# Substitutions in a minibinder against a LysR-type helix-turn-helix protein

The target was an HTH lysR-type domain-containing protein from Pseudomonadota, and the sequence used may represent only one domain of it.

Target sequence: MNLETKWLEDFVALANTRSFSASARQRHVTQPAFSRRIRALEQAVDVTLVDRSTTPIGLTPEGQLFLVTARNLVEQLNESLSHLRGLSIANEALDIVAAHSPGVEFYPPWISRLQQGLGNCQLA

The site lay across several helices, short strands and loops of the target, and mixed hydrophobic side chains with polar and charged ones. The binder was a helical protein of 72 residues.

Starting design: SIEEARREAEEAARRGDIAKLADILEGALRRLRRVIASGDPELEEEIEELYHLNLGIAIMIIRVYRAQAASQ

This is the structural model for those sequences.
Amino acid sequence: MNLETKWLEDFVALANTRSFSASARQRHVTQPAFSRRIRALEQAVDVTLVDRSTTPIGLTPEGQLFLVTARNLVEQLNESLSHLRGLSIANEALDIVAAHSPGVEFYPPWISRLQQGLGNCQLA
Amino acid sequence: SIEEARREAEEAARRGDIAKLADILEGALRRLRRVIASGDPELEEEIEELYHLNLGIAIMIIRVYRAQAASQ
Repeated sequence: MNLETKWLEDFVALANTRSFSASARQRHVTQPAFSRRIRALEQAVDVTLVDRSTTPIGLTPEGQLFLVTARNLVEQLNESLSHLRGLSIANEALDIVAAHSPGVEFYPPWISRLQQGLGNCQLA
Repeated sequence: SIEEARREAEEAARRGDIAKLADILEGALRRLRRVIASGDPELEEEIEELYHLNLGIAIMIIRVYRAQAASQ
């Protein structure tokens, strides 16, 4: 399976903003280009991650599961870059997660444990 | 090893054991964090391997979850 890191960053941005247009601006691409990159990610994983039927845009149950890993990987990579640049991008992404808990109505117990185990290491 | 984790994950996926997959994923993500934090340039290849392992396990979890939801 061949996934590009920029597609994960796009997906995390979309989950945070819940807007294709806002995410495209944040990612410095046009909205059609951004939409194509999200679809490329969905095609590469063979799973629909974004629920386009809602306003604001939400995530499918599969998208909510995938976001746990996508956020962690993006944060770990950004933390490495922050050491080089002194940037607070990783902290900002963590603050967004803490402030905007994704609305999954029914969390299986294993998903809650996974989120707890992964979410705490970015605060240091 | 990474190959051992991959085999364990594939086995758990075949039997639909999402809890085991989540345990393996948690361990693999913690291992990736440690390798990155070490700053050891000799471990760059391991970082790439762990990145792909973690994504692979996450996708296994999603596919098992979807298959189980569809059968209920």

Nothing described here was made or assayed, and all structures and binding effects are computed predictions. Each trial altered the running best, initially the starting design, which had no reliably modelled position on the target. All substitutions were in the binder.

## Trial 1: Leu29 to Pro, Arg66 to Val

With Leu29 to Pro and Arg66 to Val, predicted binding dropped. Neither design docked convincingly, so contacts offered no explanation. Proline lacks a backbone amide hydrogen and may have disturbed the binder's second helix.

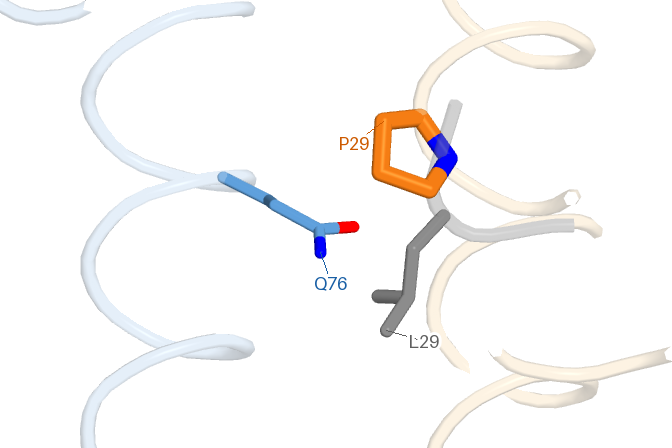
Leu29 to Pro near target Gln76, with the old side chain gray, the new one orange and the target blue. Here and below, any dashes link polar atoms that lie close in one sampled model; the description keeps to bonds found in a majority of the models.

## Trial 2: Ala22 to Leu, Arg33 to Thr, Gly56 to Val

Together, Ala22 to Leu, Arg33 to Thr and Gly56 to Val were a predicted loss for binding. The placement remained uncertain. Threonine and valine branch at the beta carbon, which can strain a helix, but no single cause could be identified.

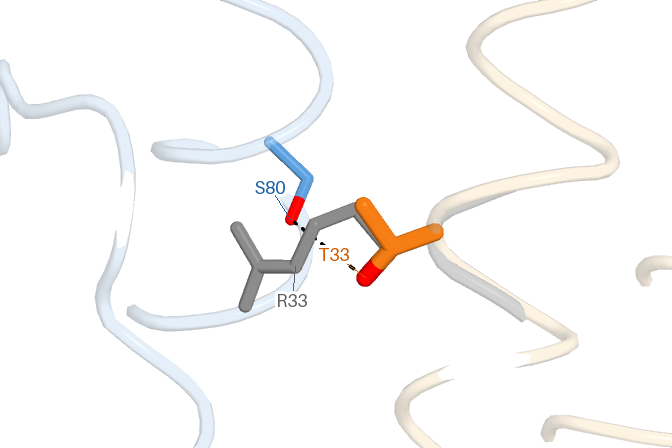
Arg33 to Thr near target Ser80.

## Trial 3: Leu29 to Asn, Arg30 to His, Ala58 to Asn

For the variant with Leu29 to Asn, Arg30 to His and Ala58 to Asn, modelled binding deteriorated. There were no dependable contacts to compare. Both asparagines replaced nonpolar residues that favor helices, possibly at a cost to the fold.

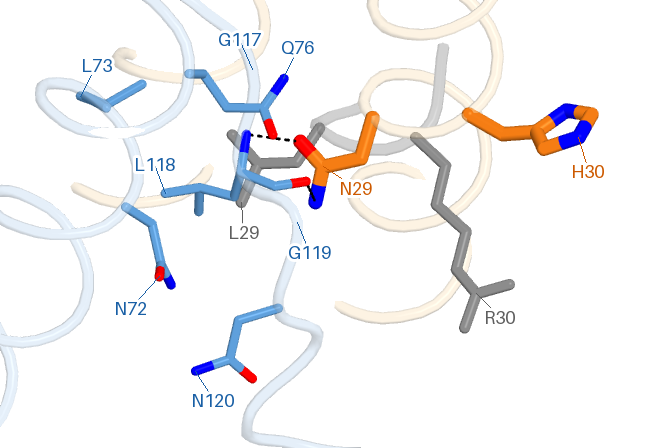
Leu29 to Asn and Arg30 to His near target Asn72, Leu73, Gln76 and Leu118.

## Trial 4: Ile59 to Val

Predicted binding after Ile59 to Val was on par with that of the running best. Removing one carbon from this side chain in the third helix left the docking unresolved, and the substitution was not kept.

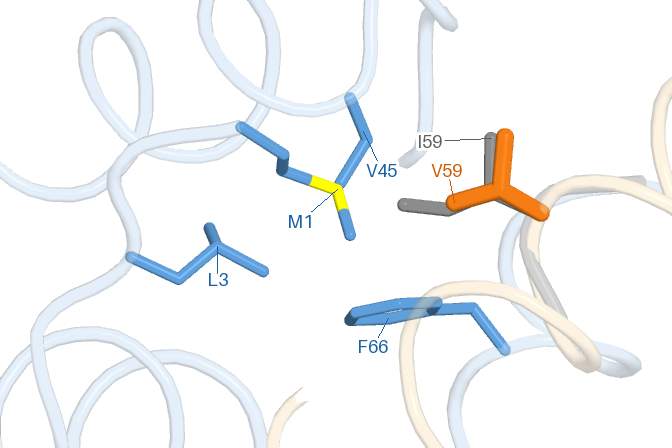
Ile59 to Val near target Met1, Leu3, Val45 and Phe66.

## Trial 5: Ala19 to Leu, Tyr51 to Asn

Computed binding strength with Ala19 to Leu and Tyr51 to Asn seemed lower than for the running best. The third helix lost an aromatic ring that might have offered packing surface, although no credible complex supported that inference.

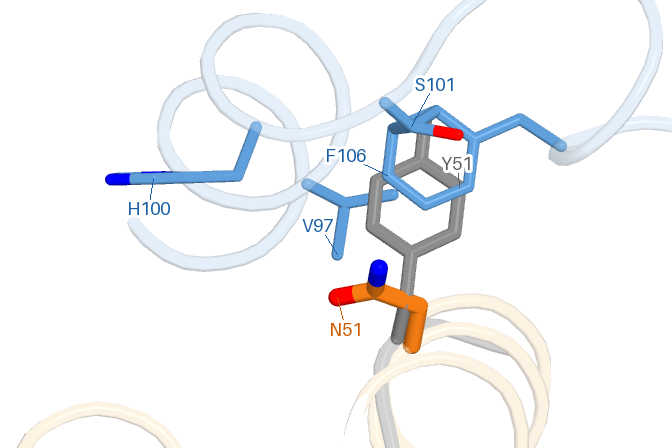
Tyr51 to Asn near target Val97, His100, Ser101 and Phe106.

## Trial 6: Asp23 to Gly, Tyr51 to Arg, Ile59 to Val

Following Asp23 to Gly, Tyr51 to Arg and Ile59 to Val, the target was expected to be bound worse. Again no clear arrangement emerged. Val59 alone had been neutral, so suspicion fell on the flexible glycine in the second helix or the charge replacing the ring.

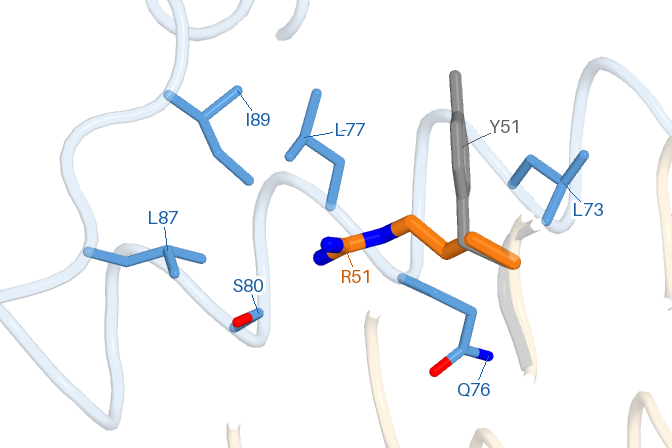
Tyr51 to Arg near target Leu73, Gln76, Leu77 and Ile89.

## Trial 7: Ile18 to Val, Ala58 to Tyr

With Ile18 to Val and Ala58 to Tyr, binding fell in the model. One helical side chain shrank slightly and another grew considerably, but without a settled interface neither could be blamed.

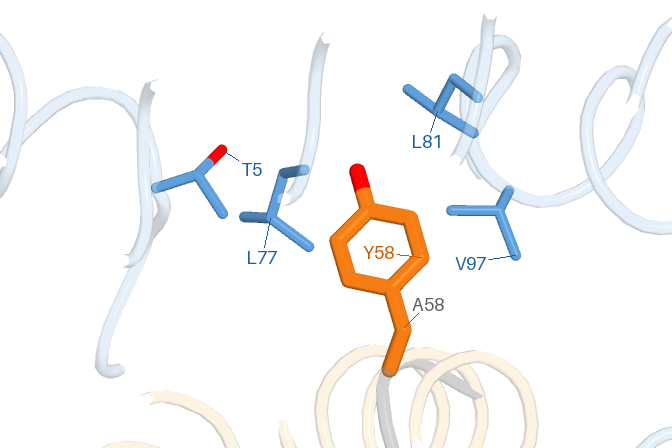
Ala58 to Tyr near target Thr5, Leu77, Leu81 and Val97.

## Trial 8: Ile18 to Thr, Tyr65 to Arg

Ile18 to Thr with Tyr65 to Arg made little difference to predicted binding. Both positions became more polar, yet the binder still found no definite seat. The starting design remained the running best.

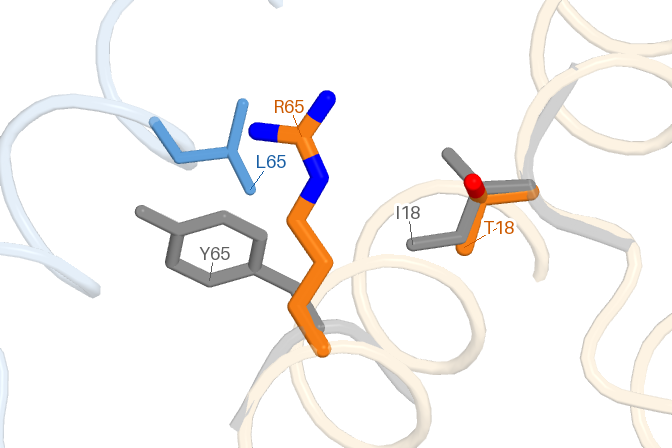
Tyr65 to Arg and Ile18 to Thr, shown with target Leu65.

## Trial 9: His52 to Gln, Arg63 to His

For the variant with His52 to Gln and Arg63 to His, predicted binding improved, and a well-defined complex appeared. In the third helix, His63 hydrogen-bonded to the backbone of target Val45 and rested against target Asp46 and Val47. Gln52 made no lasting contact with the target.

A compact ring that can both pack and donate a hydrogen bond may have suited this end of a target helix better than a long, flexible arginine. The pair was not separated, however, and both substitutions were carried forward.

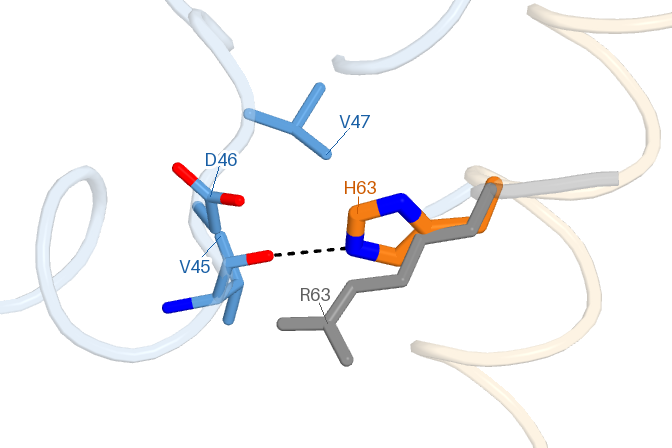
Arg63 to His beside target Val45, Asp46 and Val47.

## Trial 10: Ala22 to Lys

Modelled binding after Ala22 to Lys was worse than that of the running best. Ala22, in the second helix, had lain against target Leu114, whereas the variant could not be placed reliably. A long, charged side chain was probably a poor fit for this close hydrophobic contact.

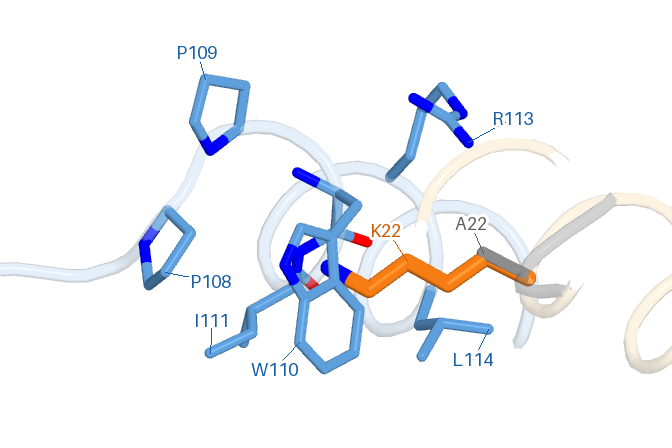
Ala22 to Lys near target Trp110, Arg113 and Leu114, with the variant overlaid on the earlier complex.

## Trial 11: Ala19 to Glu, Leu32 to Ile

Predicted binding strength with Ala19 to Glu and Leu32 to Ile was lower than for the running best, and the docking became uncertain. Ala19 had made no persistent target contact, while Leu32 had leaned on target Gln76. Either the added charge or the altered branching in the second helix could have been responsible.

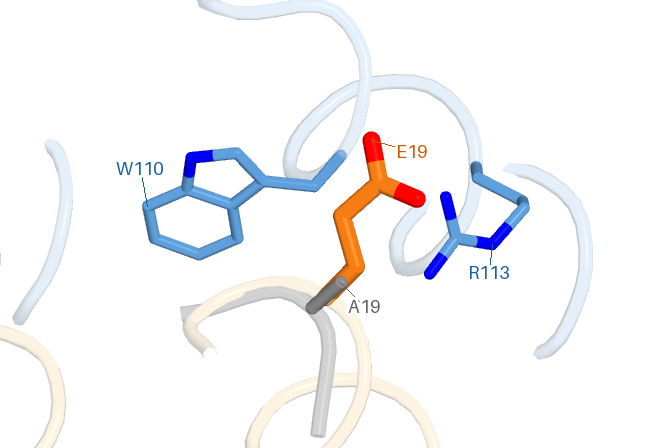
Ala19 to Glu near target Trp110 and Arg113.

## Trial 12: Asn54 to Gln, Arg66 to Ile

Following Asn54 to Gln and Arg66 to Ile, the target was expected to be bound far worse, with no stable placement. Asn54 had touched target Leu73. Arg66 had hydrogen-bonded to the backbone of target Asp46 and lain along target Glu62. An isoleucine side chain cannot make that bond or complement this acidic patch, though the longer Gln54 may also have contributed.

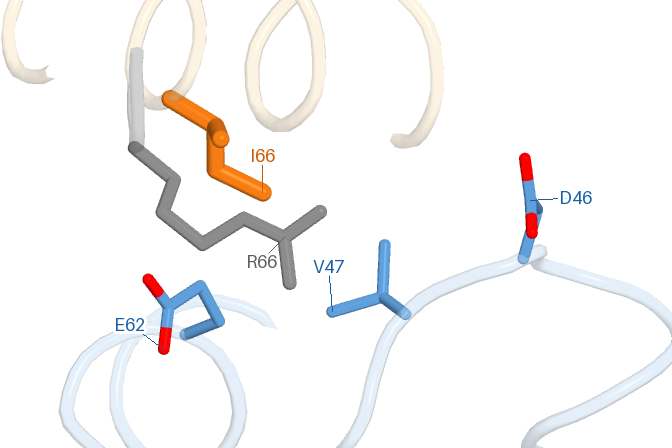
Arg66 to Ile beside target Asp46, Val47 and Glu62.

## Trial 13: Ile36 to Val, Tyr51 to Phe, Gln52 to Val

With Ile36 to Val, Tyr51 to Phe and Gln52 to Val, predicted binding rose sharply and the binder shifted on the target. Tyr51 had hydrogen-bonded to target Thr5 and packed against target Leu8 and Leu73. Phe51 gave up the bond but touched those same residues and also target Leu77, Leu84 and Ile89. Next to it, Val52 reached target Ile89, where glutamine had held no contact. Val36 kept target Gln76 but lost target Ser80.

Binder Arg33 exchanged its bonds with target Gln76 and Glu79 for a hydrogen bond to target Asn72 and a salt bridge with target Glu75. Binder Glu44 gained a hydrogen bond to target His83, and binder Asn54 left target Leu73. Fuller burial of the hydrophobic patch plausibly explained the gain, although the three substitutions shared the credit. All were carried forward.

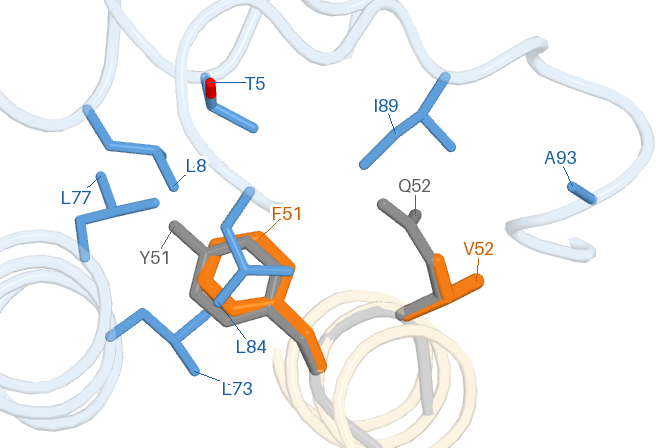
Tyr51 to Phe and Gln52 to Val among target Thr5, Leu8, Leu73, Leu77, Leu84, Ile89 and Ala93.

## Trial 14: Ile24 to Leu

Ile24 to Leu was a predicted gain for binding and was kept. Neither side chain held a contact with the target. Elsewhere, binder Asn54 regained target Leu73 and binder Leu55 lost target Leu8, which did not clearly explain the result. Leucine favors helices more than isoleucine does and may have steadied the second helix.

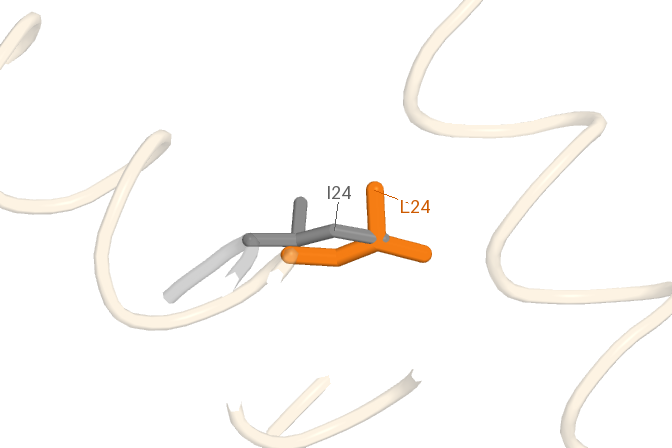
Ile24 to Leu, with no target residue close enough to be drawn.

## Trial 15: Phe51 to Tyr

For the Phe51 to Tyr variant, modelled binding deteriorated greatly. The binder moved, and the ring retained only target Leu73 and Leu84, without recovering its earlier hydrogen bond to target Thr5. Binder Val52 lost target Ile89 and binder Glu48 lost target Leu87. A new contact between binder Met60 and target Trp110 did not compensate, nor did the separation of binder Glu10 from the like-charged target Asp95.

This reversal isolated a single hydroxyl group. It suggested that the deeper hydrophobic seat occupied by phenylalanine could not readily accommodate a polar tip.

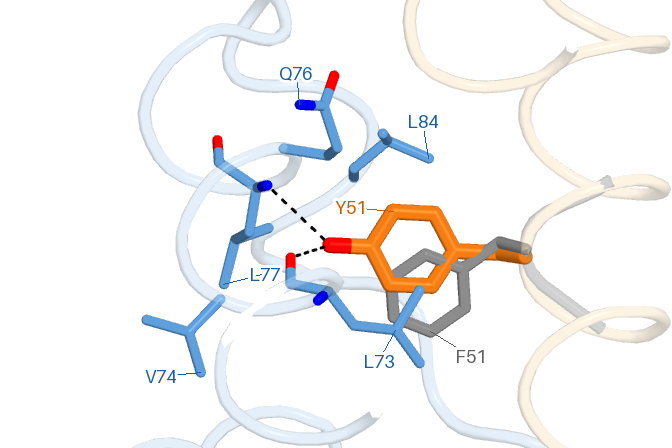
Phe51 to Tyr near target Leu73, Gln76, Leu77 and Leu84.

## Trial 16: Ile18 to Leu, Gly56 to Asp, Ile62 to Ala

Predicted binding after Ile18 to Leu, Gly56 to Asp and Ile62 to Ala was far worse than that of the running best, and the complex lost definition. Ile18 had packed against target Trp110, Gly56 had grazed target Leu94, and Ile62 had met target Val47, Glu62 and Phe66. Alanine probably left a gap, and aspartate may have brought a charge against a leucine, but these effects could not be separated.

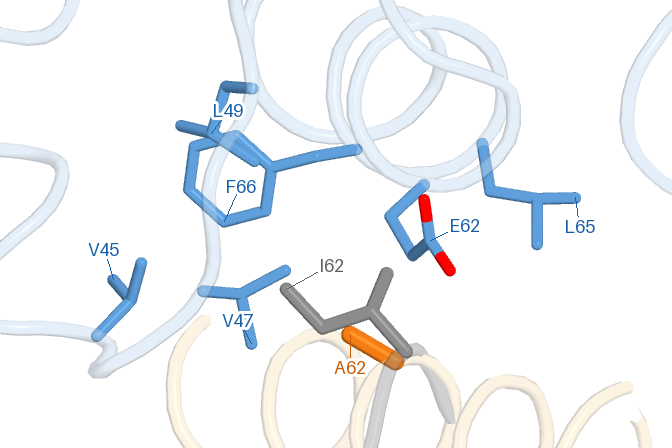
Ile62 to Ala near target Val47, Glu62, Leu65 and Phe66, with the variant overlaid on the earlier complex.

## Trial 17: His63 to Gln

Computed binding strength for the His63 to Gln variant was far lower than for the running best, and no trustworthy docking remained. His63 had bonded to the backbone of target Val45 while packing against target Asp46, Val47 and Ile96. Glutamine can also donate hydrogen bonds, so the shape and rigidity of the ring probably mattered too.

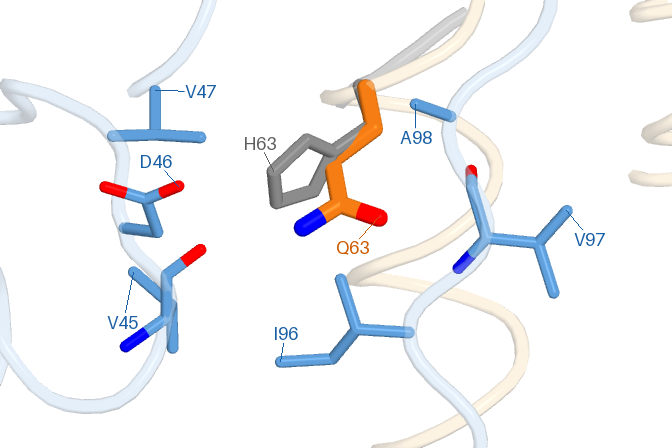
His63 to Gln near target Val45, Asp46, Val47 and Ile96, with the variant overlaid on the earlier complex.

## Trial 18: Leu29 to Asn, His63 to Tyr

Following Leu29 to Asn and His63 to Tyr, the target was expected to be bound far worse. Asn29 kept leucine's contact with target Asn72 but lost target Leu118. Tyr63 packed against target Val47, Leu94 and Val97, without the backbone hydrogen bond. As the binder shifted, it made new contacts with target Gln76, Ser80 and Leu87, but its Leu55 left target Leu94 and its Ala58 left target Phe66. A larger ring seemed no replacement for histidine, although Asn29 may have shared the blame.

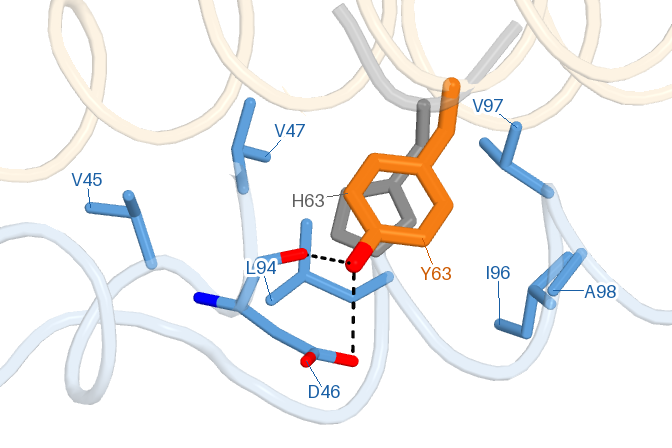
His63 to Tyr near target Val45, Val47, Leu94 and Val97.

## What the target wants from a binder

The best design came from trial 14 and was predicted to bind far better than the start, through a well-defined interface. It carried Ile24 to Leu, Ile36 to Val, Tyr51 to Phe, His52 to Val and Arg63 to His.

Final design: SIEEARREAEEAARRGDIAKLADLLEGALRRLRRVVASGDPELEEEIEELFVLNLGIAIMIIHVYRAQAASQ

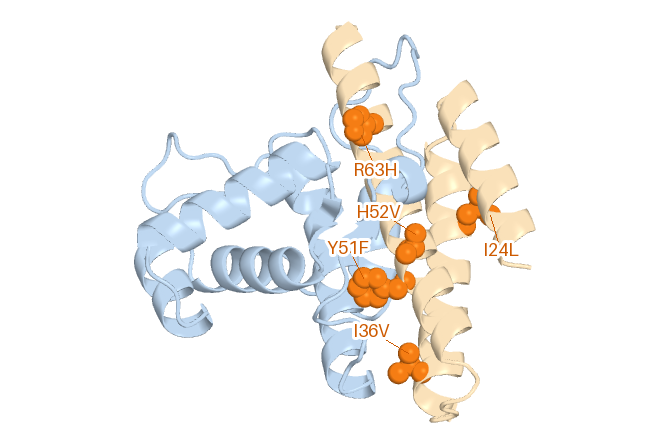
The final complex, with the target pale blue, the binder pale orange and the side chains that differ from the start as orange spheres.

The predictions favored a largely hydrophobic face on the binder's third helix, with phenylalanine at position 51 among the target's leucines and valine at 52 against target Ile89 and Ala93. Binder Leu55, Ala58, Ile59 and Ile62 extended this face across target Phe66 and Leu94. Farther along, the models favored histidine at 63 and arginine at 66, bonded to the backbone of target Val45 and Asp46, respectively.

The second helix contributed nonpolar contacts, from Ile18 to target Trp110, from a small Ala22 to target Leu114, and from Leu25 and Leu29 to target Leu118. Its Asp23 and Arg33 formed salt bridges with target Arg113 and Glu75, and leucine was preferred at 24 despite lying off the interface.

Single substitutions argued most clearly against a hydroxyl on the ring at 51, glutamine at 63 and lysine at 22. With less certainty, because they came only in combinations, the predictions also discouraged asparagine or proline at 29, aspartate at 56, a shortened side chain at 62 and the loss of arginine at 66.